Client: The target is a MoaD/ThiS family protein from Eubacteriaceae.

Its sequence is: MICVKYKGELRNITGAEVENIECRNMKELLLLLRKKYGRKALKAMQRCHIVVNGKRADSNFKFKDRDEVVFIPVCCGG

The starting minibinder is: GPSSQQERNKLLYDLMIEILYQEYEKKGLIKEYGSEEEMEADLAEYIKKHPEEFYKKHGKDLGSDYSKKDVIEAVKANQ

Predicted structure:
Amino acid sequence: MICVKYKGELRNITGAEVENIECRNMKELLLLLRKKYGRKALKAMQRCHIVVNGKRADSNFKFKDRDEVVFIPVCCGG
Amino acid sequence: GPSSQQERNKLLYDLMIEILYQEYEKKGLIKEYGSEEEMEADLAEYIKKHPEEFYKKHGKDLGSDYSKKDVIEAVKANQ
Repeated sequence: MICVKYKGELRNITGAEVENIECRNMKELLLLLRKKYGRKALKAMQRCHIVVNGKRADSNFKFKDRDEVVFIPVCCGG
Repeated sequence: GPSSQQERNKLLYDLMIEILYQEYEKKGLIKEYGSEEEMEADLAEYIKKHPEEFYKKHGKDLGSDYSKKDVIEAVKANQ
């Protein structure tokens, strides 16, 4: 079980700030979110840095229980 | 949830379809289909017939998470 936090465009698409998701690695997470929220979400995720427990991660990252995943928009204003 | 192997096979299968979908999107081939369902049917036929070719071409996109054996198993489980 991991904790996923959404910011900016993804918050609007998902309608959530936080979601708990059961998955084992980054590829599964991205696929599950694409399936749940559509290709609009996929495109938005491609415009984000993905940070796990405060450290930048890539698509090969393998989760541990209670990992915190944050999608941070690359070009957020401000 | 249910059997983790079943769930893993389904997720890998769906990931393989997504990888092919994105390749077709890049190549401008999505316009050749009347619906996403029609396109996914063609992609499913490809990986059913050529799972080892899929792995040879796209195994890099699967990284260390999935092996050739995993790909073959996922295709077999989704027939």

Consultant: Every structure and shift in binding discussed here is a computational prediction rather than a measurement.

Client: What happens with Y21W+Q22H in the binder?

Consultant: Computed binding goes down sharply from the start. In the binder's first helix, Y21 rests against target R39, while Q22 only grazes target L42 and Q46. With tryptophan and histidine there, the model finds no reliable placement for the binder. The bulkier indole may fit poorly beside R39, but the two changes cannot be judged separately. The starting sequence remains the working design.

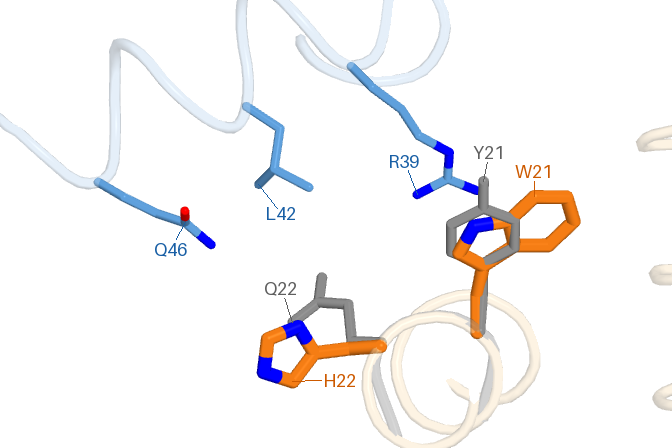
Y21W+Q22H is laid onto the earlier pose near target R39, L42 and Q46, with old side chains gray, new ones orange and target residues blue. Each close-up shows one of several predicted models, with close polar atoms joined by dashes; the text counts only contacts that most of the models share.

Client: How does L11H fare?

Consultant: It scores far below the working design. Binder L11, on the first helix, nestles against target E28 and L32, and with histidine the binding arrangement becomes uncertain. A polar ring is probably a poor substitute for leucine against a target leucine and the hydrocarbon stem of a glutamate.

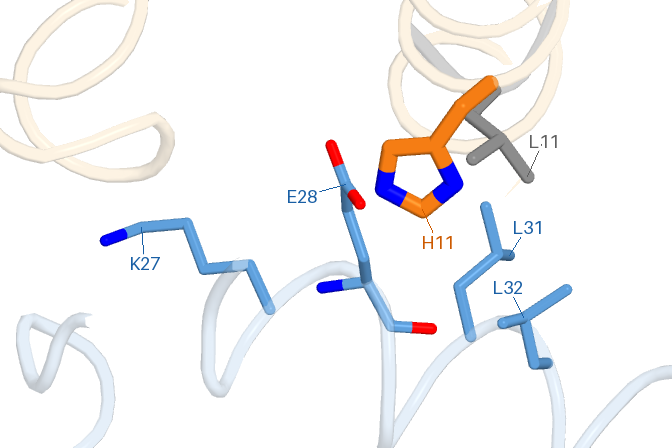
L11H is overlaid on the earlier pose beside target K27, E28, L31 and L32.

Client: And the candidate with E18W+Y21I?

Consultant: It is expected to be a much weaker binder. E18, in the binder's first helix, lies against target L31 and R34 and forms salt bridges with R34 and R39. Tryptophan cannot supply that negative charge, and isoleucine removes the binder's Y21 ring from beside R39. No convincing complex emerges, and either loss could be responsible.

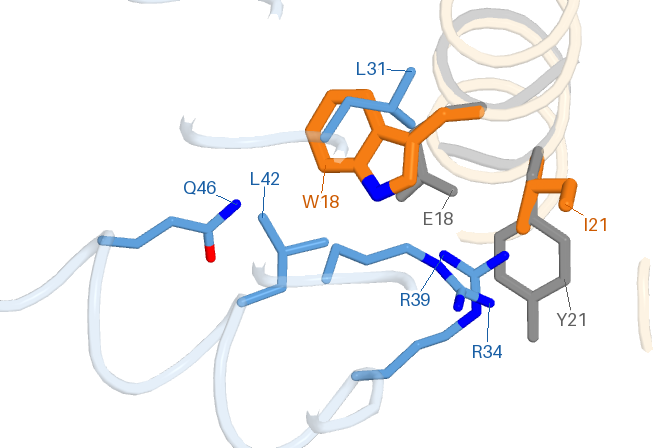
E18W+Y21I appears on the earlier pose with target L31, R34, R39, L42 and Q46.

Client: What does E25T do?

Consultant: This candidate is far less likely to bind, by the model. Binder E25, further along the first helix, makes a salt bridge with target K43. Threonine is short and neutral, and its branching suits helices less well. The model cannot settle on a placement, plausibly because that charge pair is gone.

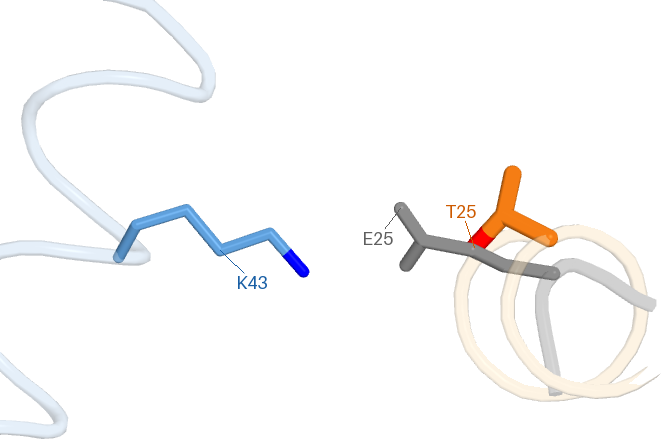
E25T is superimposed on the earlier pose next to target K43.

Client: What about L15N?

Consultant: Computed binding goes down steeply. L15, midway along the binder's first helix, presses against target K27. Lysine has a long hydrocarbon stretch below its charged tip, which leucine can cover. The small, polar asparagine probably does that poorly, and the candidate has no dependable bound structure.

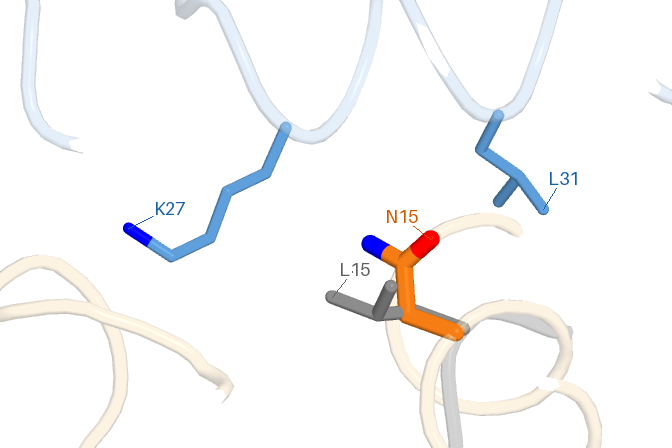
L15N is set on the earlier pose with target K27 and L31.

Client: How does L62M compare?

Consultant: It scores far below the working design. L62, in the binder's third helix, only brushes target K27, yet with methionine the docking becomes unclear. So slight a contact does not explain the drop. Leucine's shape may matter to the binder's own packing.

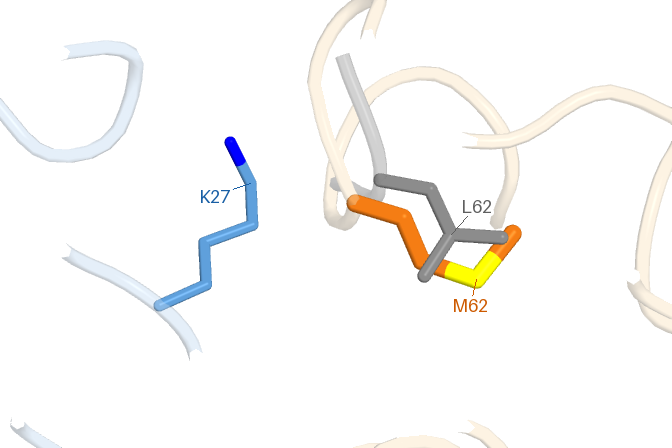
L62M is shown on the earlier pose near target K27.

Client: What comes of E32K?

Consultant: It is expected to be a much stronger binder, and it becomes the working design. Neither glutamate nor lysine at this binder loop position keeps a steady contact with the target. Two salt bridges appear elsewhere, however: binder E40 with target R39, and binder D65 with target K62. The charge reversal may act indirectly, shifting the balance within an acidic stretch of the binder so that other side chains meet the target better.

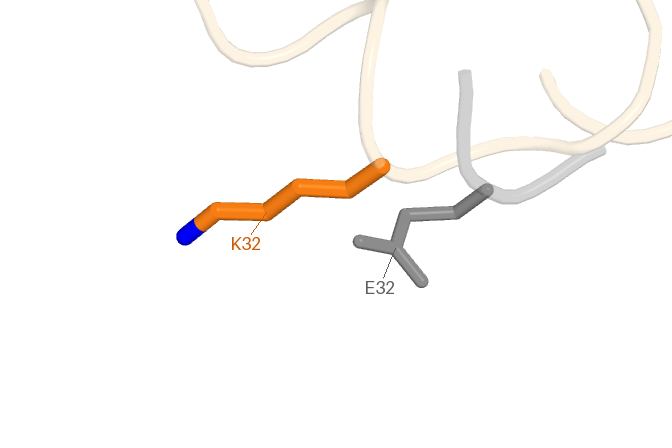
E32K is shown with no target residue close enough to be drawn.

Client: With E32K carried forward, what does Y66M do?

Consultant: Computed binding goes down a long way. Y66, in the loop after the binder's third helix, forms a hydrogen bond to target E28. Methionine has neither the ring nor a hydroxyl to offer that carboxylate, which may be why the model no longer places the binder reliably.

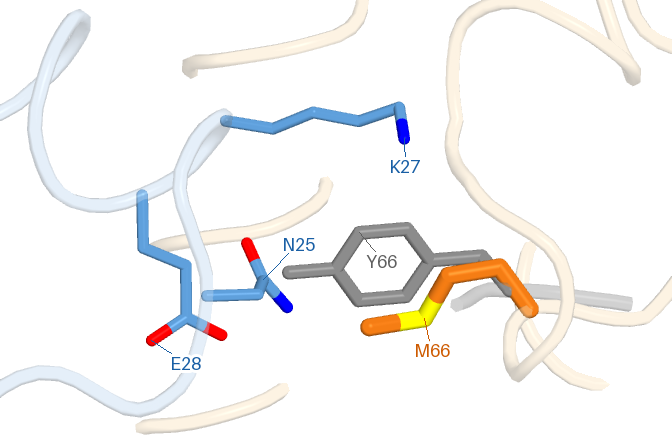
Y66M is laid onto the earlier pose beside target N25, K27 and E28.

Client: And L11N?

Consultant: By the model, that candidate is far less likely to bind. Asparagine replaces the leucine lying against target E28 and L32, and no well-defined complex results. Together with L11H, this suggests that polar side chains are ill suited to this patch.

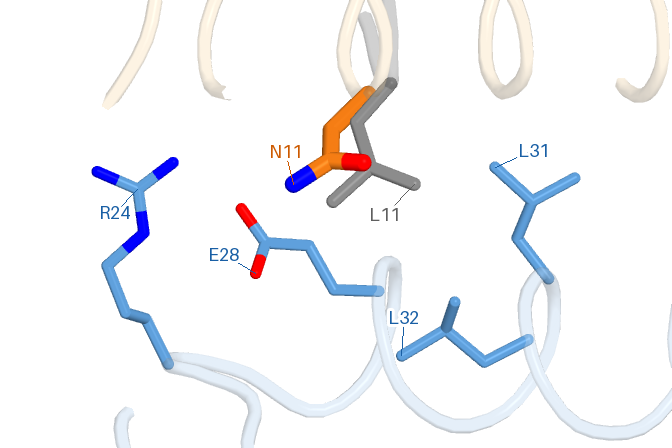
L11N is overlaid on the earlier pose with target R24, E28, L31 and L32.

Client: Where does S64Y land?

Consultant: It scores far below the working design, in which binder loop residue S64 hydrogen bonds to target K62. With tyrosine, the binder's position is uncertain. Both side chains carry a hydroxyl, but tyrosine holds it much further out on a bulky ring, so it may miss the lysine or crowd the loop.

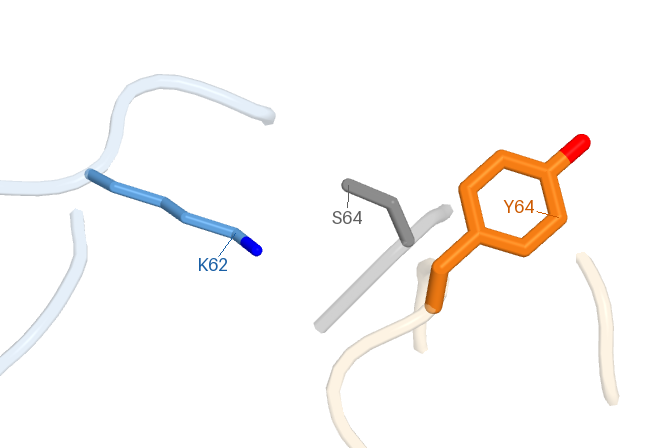
S64Y is shown with target K62.

Client: What is the result for L11G+Y66F?

Consultant: It is expected to be a far weaker binder. Glycine removes the side chain that meets target E28 and L32, and it may loosen the first helix. Phenylalanine keeps the ring of binder Y66 but lacks the hydroxyl for bonding to E28. The model gives no trustworthy complex, and the pairing leaves open whether phenylalanine alone would be tolerated.

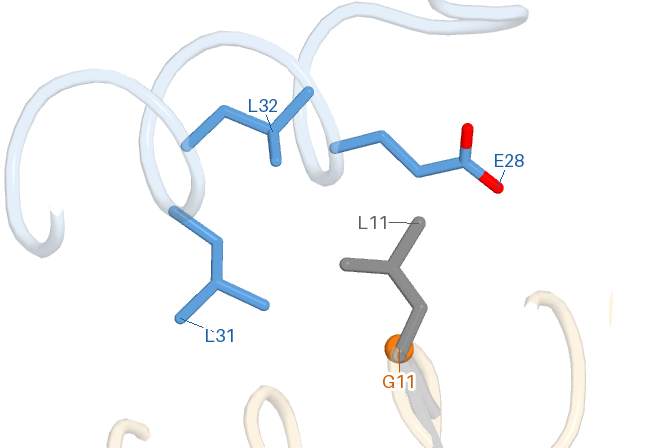
L11G appears on the earlier pose near target E28, L31 and L32.

Client: How about D42K+Y66E?

Consultant: Computed binding goes down heavily. Position 42, in the binder's second helix, has no lasting target contact before or after. Glutamate at binder position 66 loses the hydrogen bond to target E28 and finds no stable partner. Binder L15 also parts from target K27, and binder D65 loses both its packing against target N25 and its salt bridge with K27. Repulsion between the new glutamate and E28 could be displacing this region, though D42K may contribute.

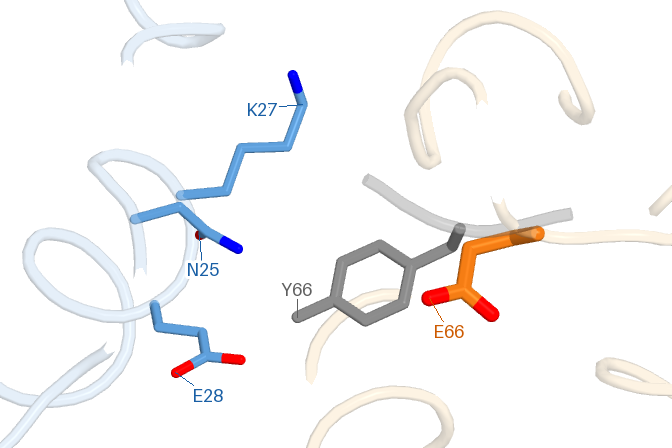
Y66E is shown beside target N25, K27 and E28.

Client: What happens with S64D+Y66K?

Consultant: This candidate scores far below the working design. The original binder residues hydrogen bond to target K62 and E28, respectively. Each replacement is opposite in charge to that partner, yet no clear bound arrangement emerges. The loop may depend on side-chain shape and reach as much as charge, although neither change is isolated here.

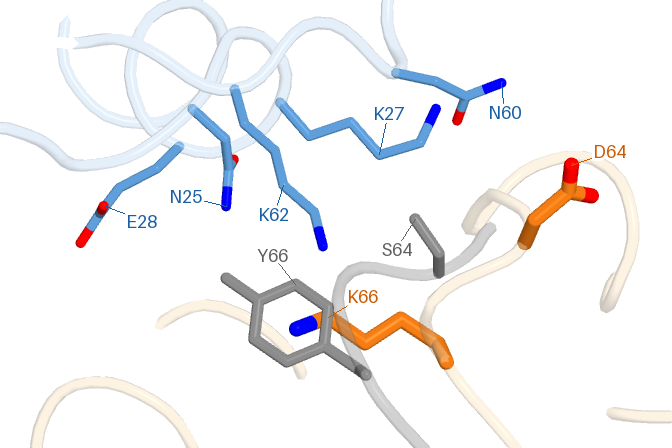
S64D+Y66K is drawn with target N25, K27, E28, N60 and K62.

Client: And Q22F?

Consultant: It is much less likely to bind, by the model. In the working design, Q22 on the first helix leans against target L42. Phenylalanine might seem a natural partner for leucine, but it leaves the docking unresolved. A rigid ring may not fit where flexible glutamine does, which is also consistent with the earlier candidate containing Q22H.

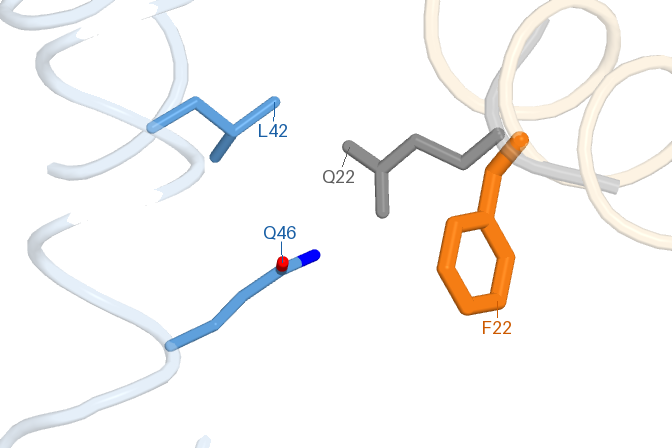
Q22F is shown near target L42 and Q46.

Client: How does E18I+D61N do?

Consultant: A much weaker binder is expected. Isoleucine could in principle lie against target L31, but it cannot replace the salt bridges from binder E18 to target R34 and R39. D61, in the binder's third helix, only skims target K27. The model finds no secure placement, and losing E18 seems the likelier cause, though the pair cannot establish that.

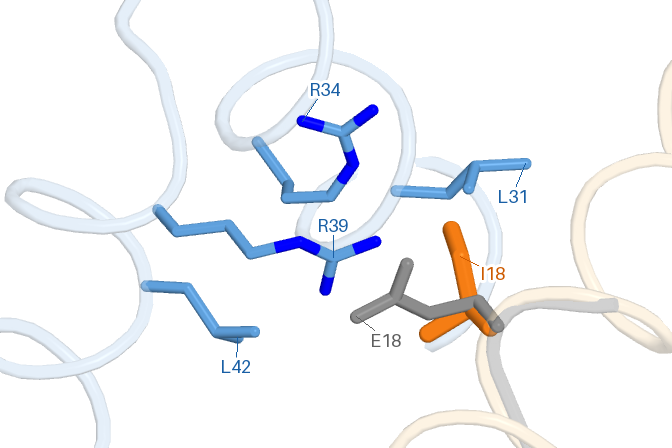
E18I is set on the earlier pose with target L31, R34, R39 and L42.

Client: What about E25D+D61G?

Consultant: Computed binding goes down sharply. Aspartate keeps the charge of binder E25 but is one carbon shorter, so it may struggle to reach target K43. Glycine gives up a faint contact with target K27 and may destabilize the binder's third helix. Either could account for the lack of a reliable complex.

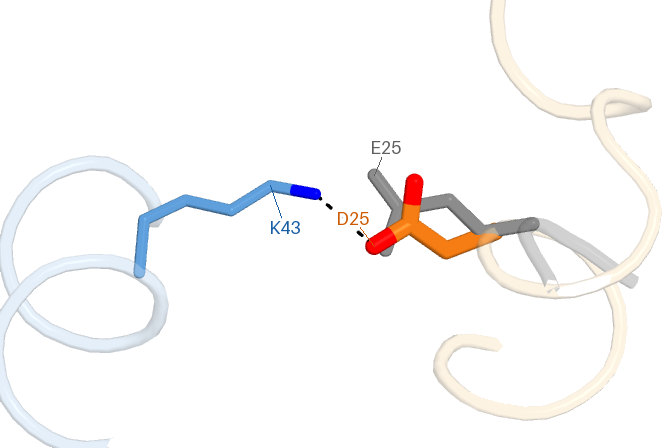
E25D is shown with target K43.

Client: What does D61Y give?

Consultant: It scores above the working design and takes its place, adding D61Y to E32K. Tyrosine makes only glancing contact with target K27, just as aspartate does, so the contacts do not explain the gain. Aspartate is a relatively poor helix former, and tyrosine might support the binder's third helix better.

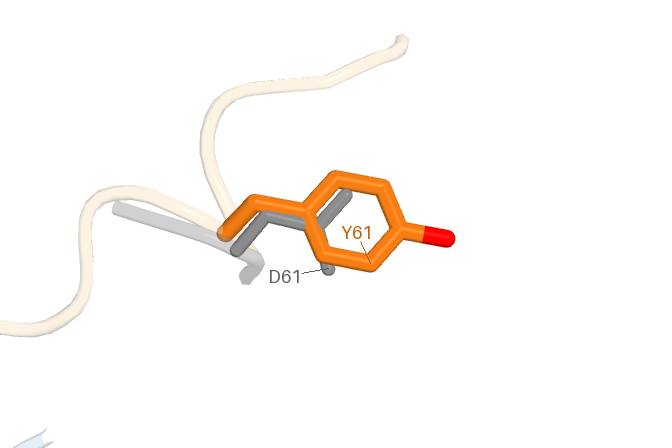
D61Y appears with no target residue near enough to be drawn.

Client: On that background, how does L62V fare?

Consultant: By the model, it is far less likely to bind. Binder L62 still has only marginal contact with target K27, yet valine leaves the binder without a definite placement. Since methionine also does badly, hydrophobicity alone seems insufficient. Leucine may help position the nearby loop that meets the target.

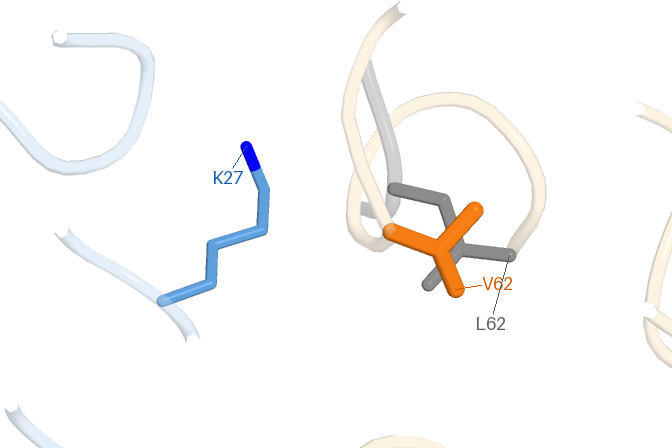
L62V is overlaid on the earlier pose near target K27.

Client: And Y13L+K68R?

Consultant: Computed binding goes up, and both changes join the working design. Binder positions 13, in the first helix, and 68, in the fourth, have no persistent target contact before or after. Elsewhere, binder L11 now also lies against target L31, and binder E40 gains a salt bridge with target R34. The helices may settle a little differently, but neither change can be credited alone.

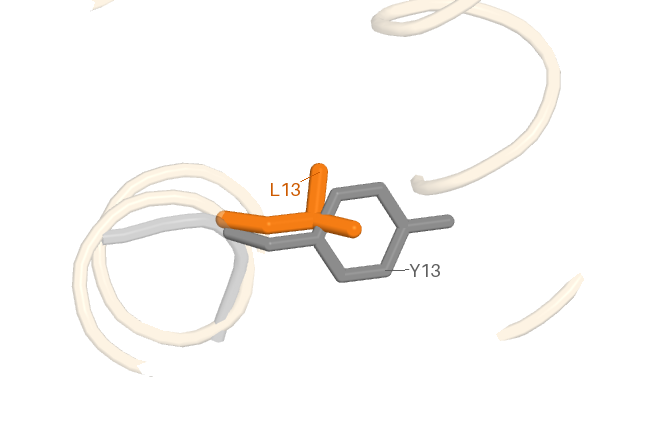
Y13L is shown with no target residue within drawing distance.

Client: Which design is best overall?

Consultant: The one carrying Y13L+E32K+D61Y+K68R. It is expected to be a much stronger binder than the start, and the model is confident of its interface.

Its sequence is: GPSSQQERNKLLLDLMIEILYQEYEKKGLIKKYGSEEEMEADLAEYIKKHPEEFYKKHGKYLGSDYSRKDVIEAVKANQ

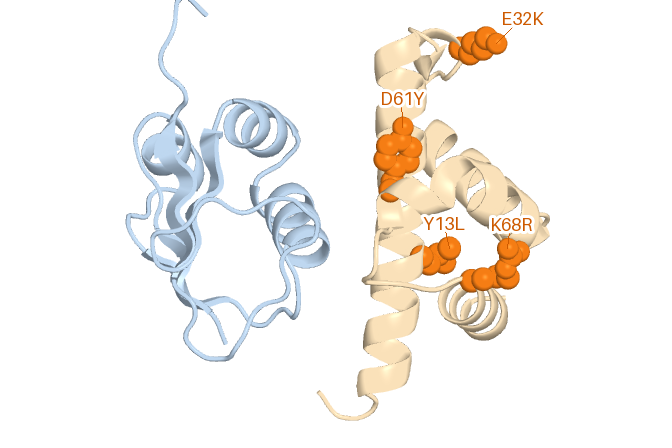
The whole final complex has the target in pale blue and the binder in pale orange, with side chains that differ from the start as orange spheres.

Client: What does this target want from a binder?

Consultant: The predictions favor acidic side chains facing its lysines and arginines, around a small nonpolar patch. On the binder's first helix, D14 pairs with target K35, E18 with target R34 and R39, and E25 with target K43. Binder E36 and E40 also engage R39, and E40 reaches R34. Leucines suit binder position 11, against target E28, L31 and L32, and position 15, against target K27. Binder Y21 adds a ring against target R39.

In the binder's loop, the model favors a small serine at 64, an aspartate at 65 bridging target K27 and K62, and a tyrosine at 66 hydrogen bonding to target N25 and E28. Leucine is preferred at nearby position 62.

The predictions argue against polar replacements at binder positions 11 and 15, bulky rings at 22 and 64, and giving up E25 or Y66. E18 and Y21 also look worth keeping, though that evidence comes only from paired changes. The computed gains come from keeping this contact surface and varying positions that touch the target little or not at all, although L62 shows that such positions can be sensitive too.